# Reshaping a minibinder against ribonuclease P subunit p20

The binder covered a surface of *Caenorhabditis* ribonuclease P protein subunit p20 where a helix lies alongside the strands of a β-sheet. A minibinder of 74 residues, it faced this surface with strands and loops of its own. All structures and effects described here came from computation, and none from experiment.

Target sequence: MAIRMTPSSKRFDEKTNEMRRRPPVKPSSNPNHIYITRKTNVESQSKSTEEMLNNAFDEVFIHGMGASINKALVFAMEVERRFGGSVKSDIQTSTVQCTDDIVSLLDLDQSETRHRSVSAVHVHLYRVAS

Starting binder: PDLEPILKSKDYKLEEVDYAFDSNGNPVVLLNIQAKRKVSKKEVRAFAEKNYKYVLKVLLLEDGIVIIIPRYEQ

This is the structural model for those sequences.
């Protein structure tokens, strides 16, 4: 008998339930918007981002959510540093609502939707006139 | 930087430390912390400025805080 439980009496049990995370809605399909995730190869993305700023765009937008926030910030700071003052940054924050489906593996007709708020950062990198 | 003010705080919990360089090449640290109560950006900046000589940036997020400070005091 569980005496001390969290406010929710339902606990997620991976043995009897599967969490199906809905993909985040991408806010833009623009090529100068870069979404940093845990799987992002920062060296490859850095090269691509630098090529964008040198050749195709005078600005880029770098996005990180949840656990990827610090990675996105570090990545953006490194890109800014490599431009030696010719690129400046501006950082904005937001909250994104994510949706998860919890599906019972014992009864596939039983499912529930859970919502959670996830923090995000958005770094605007832009060229300054020289 | 001295992390004891955060580690001993009743108001904040240290979650992550990351390292970077600012645009001038100076080393900085990103402190990802959690507030144990509801806090304002002004309160967080005051806490950081009380404990660290130069505070470069404070980001207040719904589920966390990022403080950016120089890595080395000089």
């Amino acid at each position: 008998m569980a005496i001390r439980m969290t406010p929710s009496s339902k606990r997620f049990d991976e043995k009897t339930n599967e969490m199906r995370r809905r993909p985040p809605v991408k806010p833009s399909s623009n090529p100068n918007h870069i979404y940093i995730t845990r799987k992002t190869n920062v060296e490859s993305q850095s090269k691509s981002t630098e090529e964008m700023l040198n050749n195709a765009f005078d600005e880029v937008f770098i996005h990180g959510m949840g656990a990827s926030i610090n990675k996105a910030l570090v990545f953006a700071m490194e890109v800014e540093r490599r431009f030696g003052g010719s690129v400046k940054s501006d950082i904005q924050t937001s909250t994104v609502q994510c949706t998860d489906d919890i599906v019972s593996l014992l009864d596939l007709d039983q499912s529930e939707t859970r919502h959670r708020s996830v923090s995000a950062v958005h770094v605007h990198l832009y060229r300054v006139a020289s | 930087p001295d992390l004891e003010p955060i580690l001993k705080s009743k108001d904040y919990k240290l979650e992550e430390v990351d390292y970077a360089f600012d645009s001038n090449g100076n080393p900085v640290v990103l402190l990802n912390i959690q507030a144990k109560r509801k806090v304002s950006k002004k309160e967080v900046r005051a806490f950081a400025e009380k404990n660290y000589k130069y505070v470069l940036k404070v980001l207040l997020l719904e589920d966390g805080i990022v403080i950016i400070i120089p890595r080395y005091e000089q």

Each round changed binder residues in the reference, meaning the best design up to that point, and compared the result with it.

## Round 1: Positions 16, 61 and 62

The binder received serine in place of Glu16, tyrosine in place of Leu61 and lysine in place of Glu62. On the target, Glu16 had grazed Asn70, Leu61 had rested against Thr93 and Ser119, and Glu62 had hydrogen-bonded to Thr95.

As I read the prediction, this was a large loss for binding. No reliable bound arrangement emerged, so contacts could not identify the cause. The starting design remained the reference.

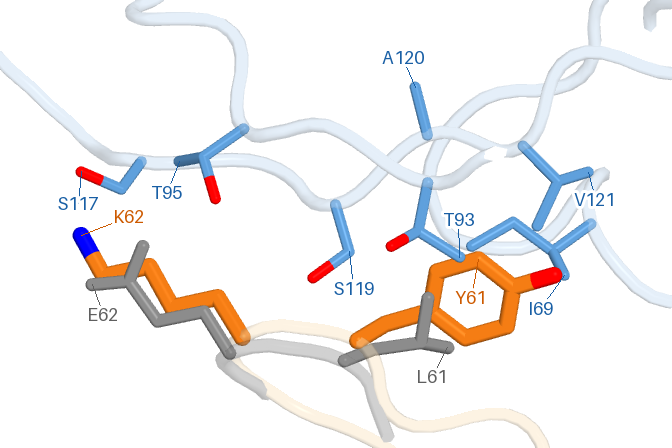
Tyrosine in place of Leu61 and lysine in place of Glu62, overlaid on the earlier pose near target Thr93, Thr95 and Ser119, with old side chains gray, new ones orange and target residues blue. These views use one predicted model apiece and draw its polar contacts as dashes; some don't hold up in repeat predictions, and the text doesn't count them.

## Round 2: Positions 57, 59 and 60

The binder's third strand took glutamine in place of Lys57, methionine in place of Leu59 and proline in place of Leu60. Lys57 and Leu59 had touched target Ile91, while Leu60 had no lasting contact.

Introducing these changes gave a decline in predicted binding, and they were dropped. Met59 reached target Leu73 as well as Ile91, but Gln57 only brushed Ile91, and Pro60 skimmed target Thr93. Proline lacks a backbone amide hydrogen and may have disturbed the strand.

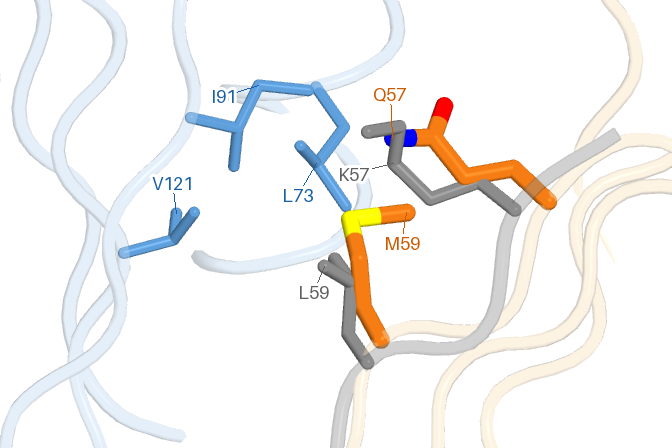
Methionine in place of Leu59 and glutamine in place of Lys57, near target Leu73 and Ile91.

## Round 3: Positions 20 and 66

Next came serine in place of Ala20, which had touched target Met77, and alanine in place of Val66, which had no regular target partner.

With both present, the binder's predicted hold loosened greatly, and neither was kept. The variant could not be placed with confidence. A more polar contact or poorer packing within the binder might have been responsible.

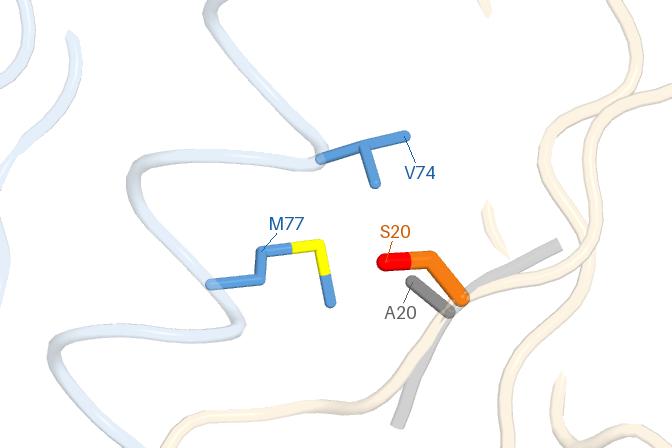
Serine in place of Ala20, overlaid on the earlier pose near target Val74 and Met77.

## Round 4: Position 21

The first strand took tyrosine in place of Phe21, whose ring had lain against target Arg81.

What this change did, basically, was reduce predicted binding, so it was set aside. Tyrosine, which adds only a hydroxyl, still met Arg81, and the contacts did not explain the loss.

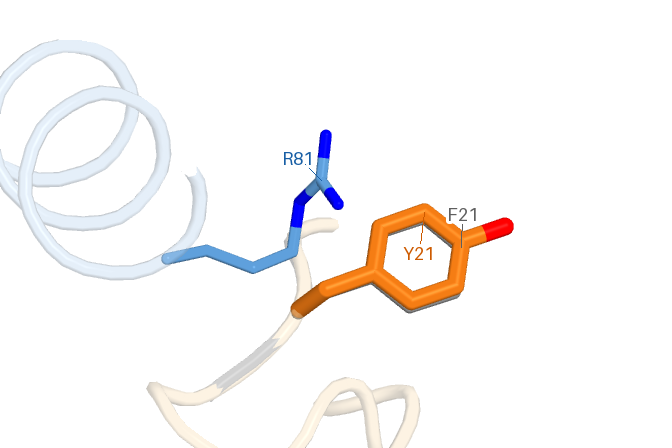
Tyrosine in place of Phe21, beside target Arg81.

## Round 5: Position 62

A binder loop received aspartate in place of Glu62, the hydrogen-bond partner of target Thr95.

Versus the reference, this variant was predicted to bind far worse and was discarded. The shorter acid kept that bond and added a backbone hydrogen bond with target Ser119, leaving the decline unexplained. An extra hydrogen bond was no guarantee of progress.

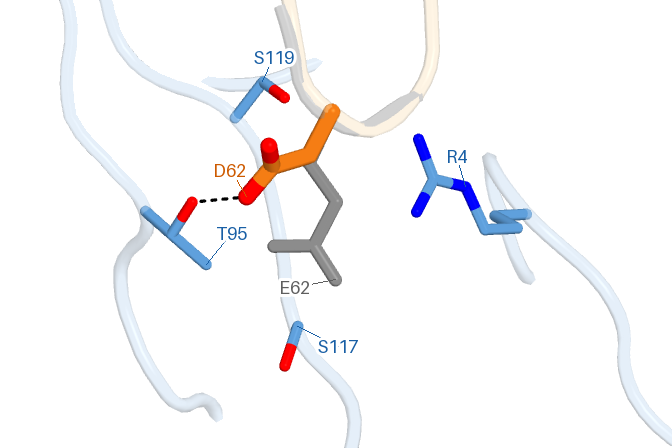
Aspartate in place of Glu62, near target Thr95 and Ser119.

## Round 6: Positions 65 and 67

The fourth strand took threonine in place of Ile65 and valine in place of Ile67. Neither isoleucine had touched the target consistently.

The way I saw it, the pair was a predicted gain for binding, and it entered the reference. Val67 now met target Leu73, while Thr65 found no steady partner. The smaller valine perhaps fitted better against the helix, although the changes were not tested separately.

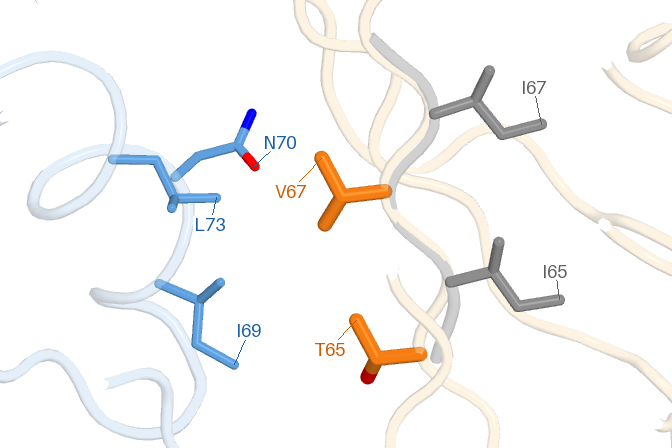
Valine in place of Ile67 and threonine in place of Ile65, near target Ile69, Asn70 and Leu73.

## Round 7: Position 62

This round put valine in place of Glu62, which had hydrogen-bonded to target Thr95.

Introducing valine brought a decline in modelled binding, so glutamate stayed. Val62 only grazed target Thr95 and Ser119. Its side chain cannot hydrogen-bond, which probably mattered, though aspartate had shown that the bond alone was insufficient.

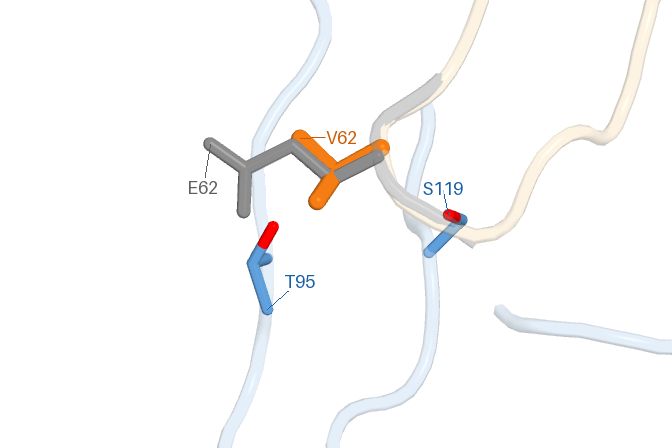
Valine in place of Glu62, near target Thr95 and Ser119.

## Round 8: Position 21

Tyrosine in place of Phe21 was tried on the updated reference, where phenylalanine still leaned on target Arg81.

With tyrosine present, the predicted hold stayed about the same, and the reference stood. Tyr21 preserved the Arg81 contact, plausibly through its similar ring. Elsewhere, binder Asp63 lost its packing against target Ser119.

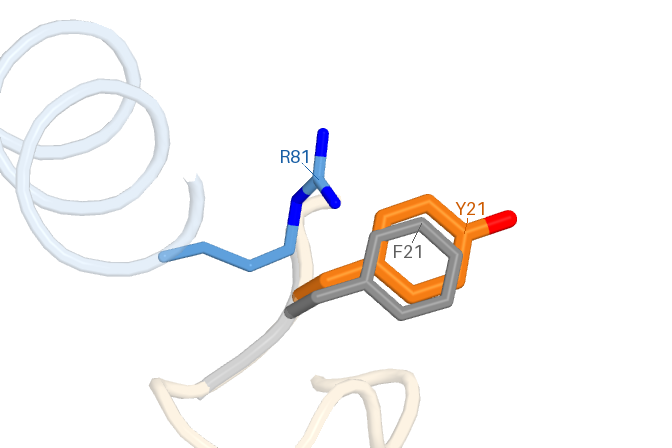
Tyrosine in place of Phe21, next to target Arg81.

## Round 9: Position 61

The third strand received phenylalanine in place of Leu61, which had contacted target Thr93, Ser119 and Ala120.

What phenylalanine did was boost predicted binding, and it was carried forward. The ring kept those partners and also reached target Ile69 and Val121. Binder Leu59 gained contact with target Thr93, while Asp63 stopped packing against Ser119. This lone change earned the credit, probably by filling hydrophobic space between the target's helix and sheet.

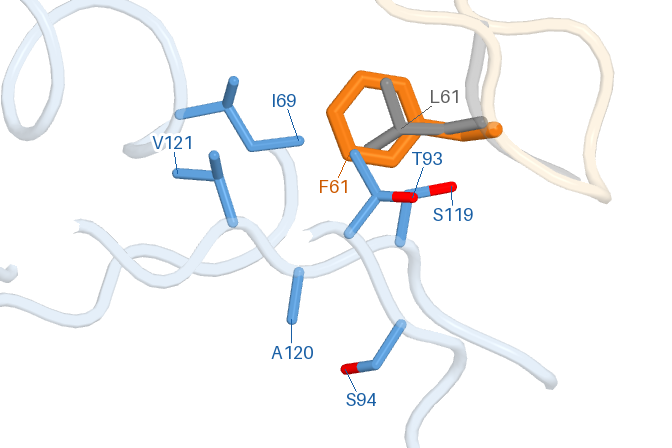
Phenylalanine in place of Leu61, among target Ile69, Thr93, Ser119, Ala120 and Val121.

## Round 10: Positions 30, 32 and 60

The changes were serine in place of Leu30, phenylalanine in place of Asn32 and isoleucine in place of Leu60. On the target, Leu30 had covered Leu73 and Val74, Asn32 had hydrogen-bonded to Asn70, and Leu60 had brushed Thr93.

Against the reference, the variant was expected to bind far worse and was rejected. It yielded no trustworthy complex. Removing both hydrophobic and polar partners of the target helix was a plausible cause.

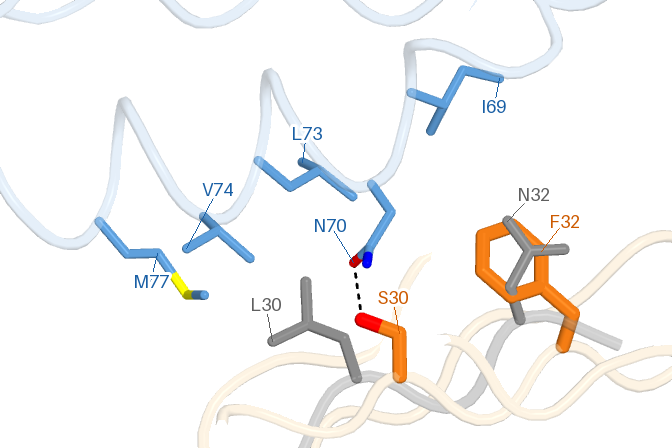
Serine in place of Leu30 and phenylalanine in place of Asn32, near target Asn70, Leu73 and Val74.

## Round 11: Positions 21 and 65

The binder took leucine in place of Phe21, the neighbour of target Arg81, and isoleucine in place of Thr65, which had lightly touched target Ser119.

To my eye, this was essentially a non-event for predicted binding, and neither change was adopted. Leu21 still met Arg81, and Ile65 grazed target Ile69 and Ser119. The result suggested, without proving, that Val67 had mattered more than Thr65 in round 6.

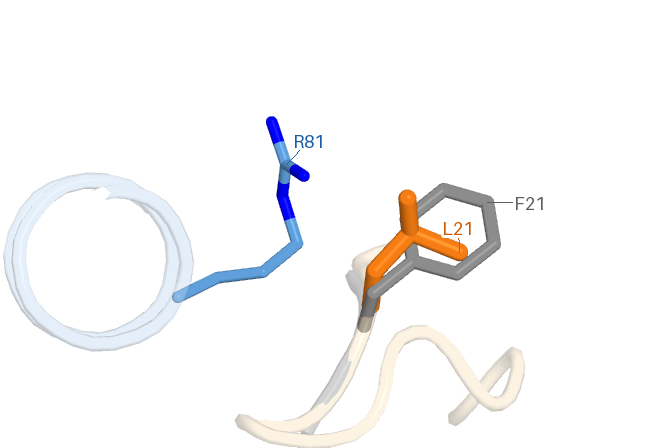
Leucine in place of Phe21, beside target Arg81.

## Round 12: Position 21

Tyrosine in place of Phe21 returned, now alongside binder Phe61. The old ring had again rested on target Arg81.

Introducing it gave no real shift in computed binding, and the reference was retained. Tyr21 made the same contact, so its hydroxyl apparently added little.

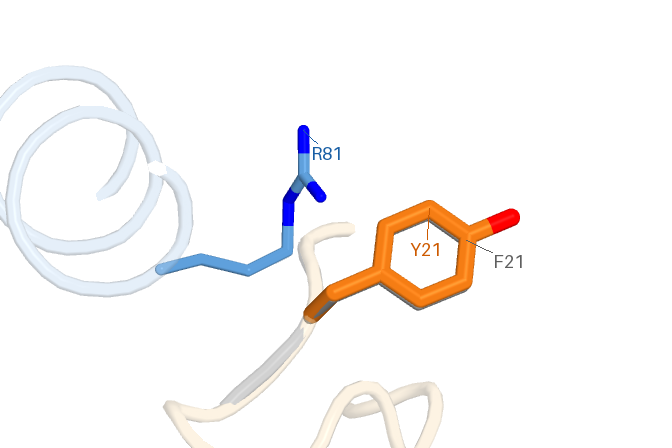
Tyrosine in place of Phe21, with target Arg81.

## Round 13: Positions 60 and 62

This round combined tyrosine in place of Leu60 with aspartate in place of Glu62. Leu60 had skimmed target Thr93, and Glu62 had hydrogen-bonded to target Thr95.

With the pair installed, the modelled hold was roughly unchanged, and neither was kept. Tyr60 formed a backbone hydrogen bond with Thr93 and Asp62 maintained the Thr95 bond, while binder Leu59 lost contact with Thr93. Aspartate's earlier penalty may have been offset by Tyr60 or softened by the intervening changes.

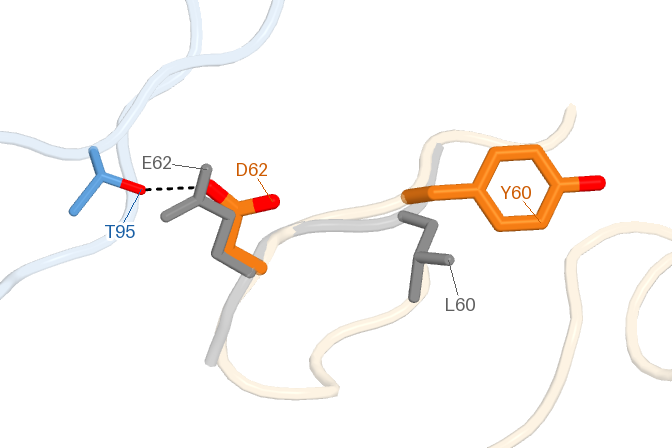
Aspartate in place of Glu62 and tyrosine in place of Leu60, with target Thr95.

## Round 14: Positions 16, 57 and 61

The binder received aspartate in place of Glu16, serine in place of Lys57 and methionine in place of Phe61. The old residues had respectively touched target Asn70, Ile91 and the patch around Val121.

What the trio did was sharply reduce predicted binding, and it was abandoned. Asp16 scarcely reached Asn70, and Ser57 lost steady contact. Met61 retained target Ile69, Thr93 and Ser119 but missed Ala120 and Val121. Thinner packing at several sites probably added up.

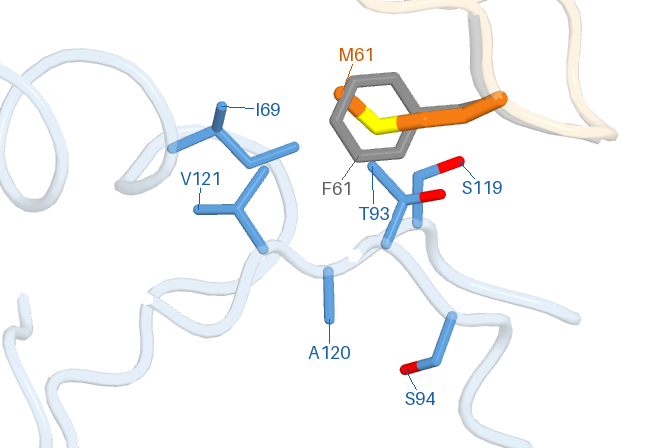
Methionine in place of Phe61, near target Ile69, Thr93, Ser119 and Val121.

## Round 15: Positions 21, 44 and 63

The changes were tyrosine in place of Phe21, alanine in place of Val44 and leucine in place of Asp63. Phe21 had touched target Arg81, Val44 sat in a binder helix without steady target contact, and the loop residue Asp63 had hydrogen-bonded to target Ser119.

Versus the reference, this variant was predicted to bind better, and all three changes were adopted. Leu63 settled against target Thr95, Ser117 and Val118, whereas Tyr21 and Ala44 gained no partners. Trading an exposed charge's hydrogen bond for broader packing was the likeliest explanation, but leucine was never tested alone.

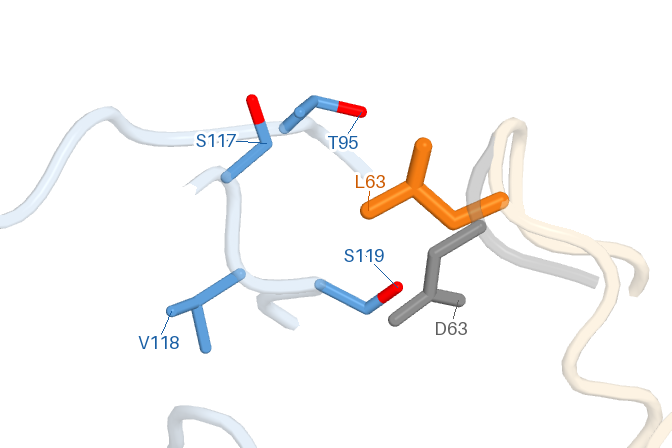
Leucine in place of Asp63, near target Thr95, Ser117, Val118 and Ser119.

## Round 16: Positions 63 and 67

The binder took serine in place of Leu63 and proline in place of Val67. On the target, Leu63 had covered Thr95, Ser117 and Val118, and Val67 had met Leu73.

As I saw it, the pair was a heavy loss for predicted binding, so the reference stood. The variant's placement was uncertain. Serine offers little packing surface, and proline may have distorted the fourth strand.

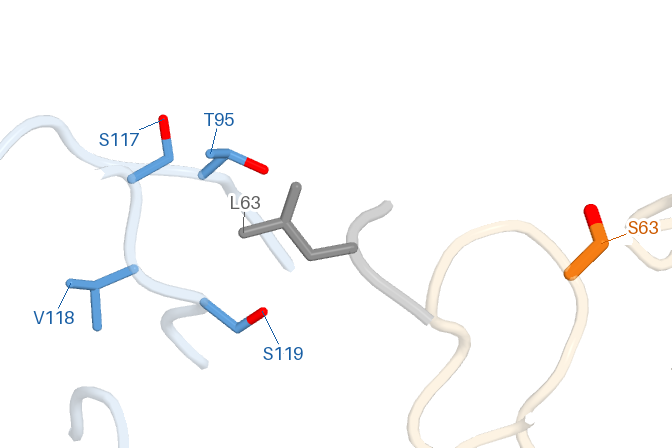
Serine in place of Leu63, near target Thr95, Ser117 and Val118.

## Round 17: Positions 18, 61 and 63

This round put tryptophan in place of Asp18, leucine in place of Phe61 and asparagine in place of Leu63. Asp18 had hydrogen-bonded to target Asn70, while Phe61 and Leu63 had covered the patches around target Val121 and Val118.

Introducing these changes produced a steep decline in predicted binding, and they were dropped. Trp18 touched target Asn70, Lys71 and Val74 without the hydrogen bond. Leu61 reached only target Thr93 and Ser119, and Asn63 hydrogen-bonded to Ser119. Binder Glu16, Asn32 and Val67 also lost packing against the helix, perhaps because the bulky tryptophan pushed it away.

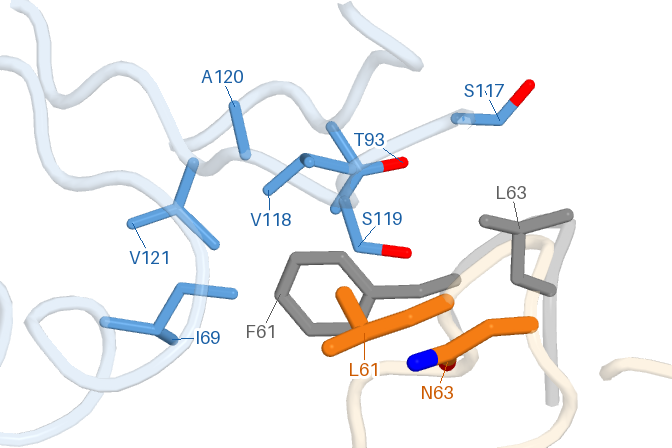
Leucine in place of Phe61 and asparagine in place of Leu63, near target Thr93, Val118, Ser119 and Val121.

## The resulting design

The best design came from round 15 and was predicted to bind far better than the start, with a confidently modelled interface. Its new residues were Tyr21, Ala44, Phe61, Leu63, Thr65 and Val67.

Final binder: PDLEPILKSKDYKLEEVDYAYDSNGNPVVLLNIQAKRKVSKKEARAFAEKNYKYVLKVLLFELGTVVIIPRYEQ

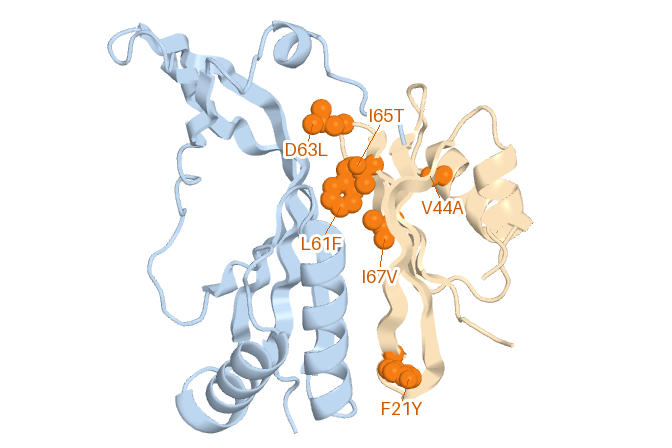
The final complex, with the target pale blue, the binder pale orange and side chains that differ from the start as orange spheres.

## What this target wanted from a binder

The predictions most clearly favored phenylalanine at binder position 61, a ring large enough to reach target Ile69, Ala120 and Val121. Beside it, they favored glutamate at 62 for bonding to target Thr95 and, on less direct evidence, leucine at 63 against target Val118.

Along the target helix, the favored design set its nonpolar Ala20, Leu30, Leu59, Val67 and Ile69 against target Leu73, Val74 and Met77. Its polar Asp18 and Asn32 hydrogen-bonded to target Asn70, while the long side chains of Glu16 and Lys57 reached target Asn70 and Ile91. Binder position 21 was fairly tolerant in later rounds.

The predictions argued against combinations that put proline in binder strands, shrank packing residues to serine or replaced the partners of target Asn70 with bulky rings, although none of these changes was tested alone.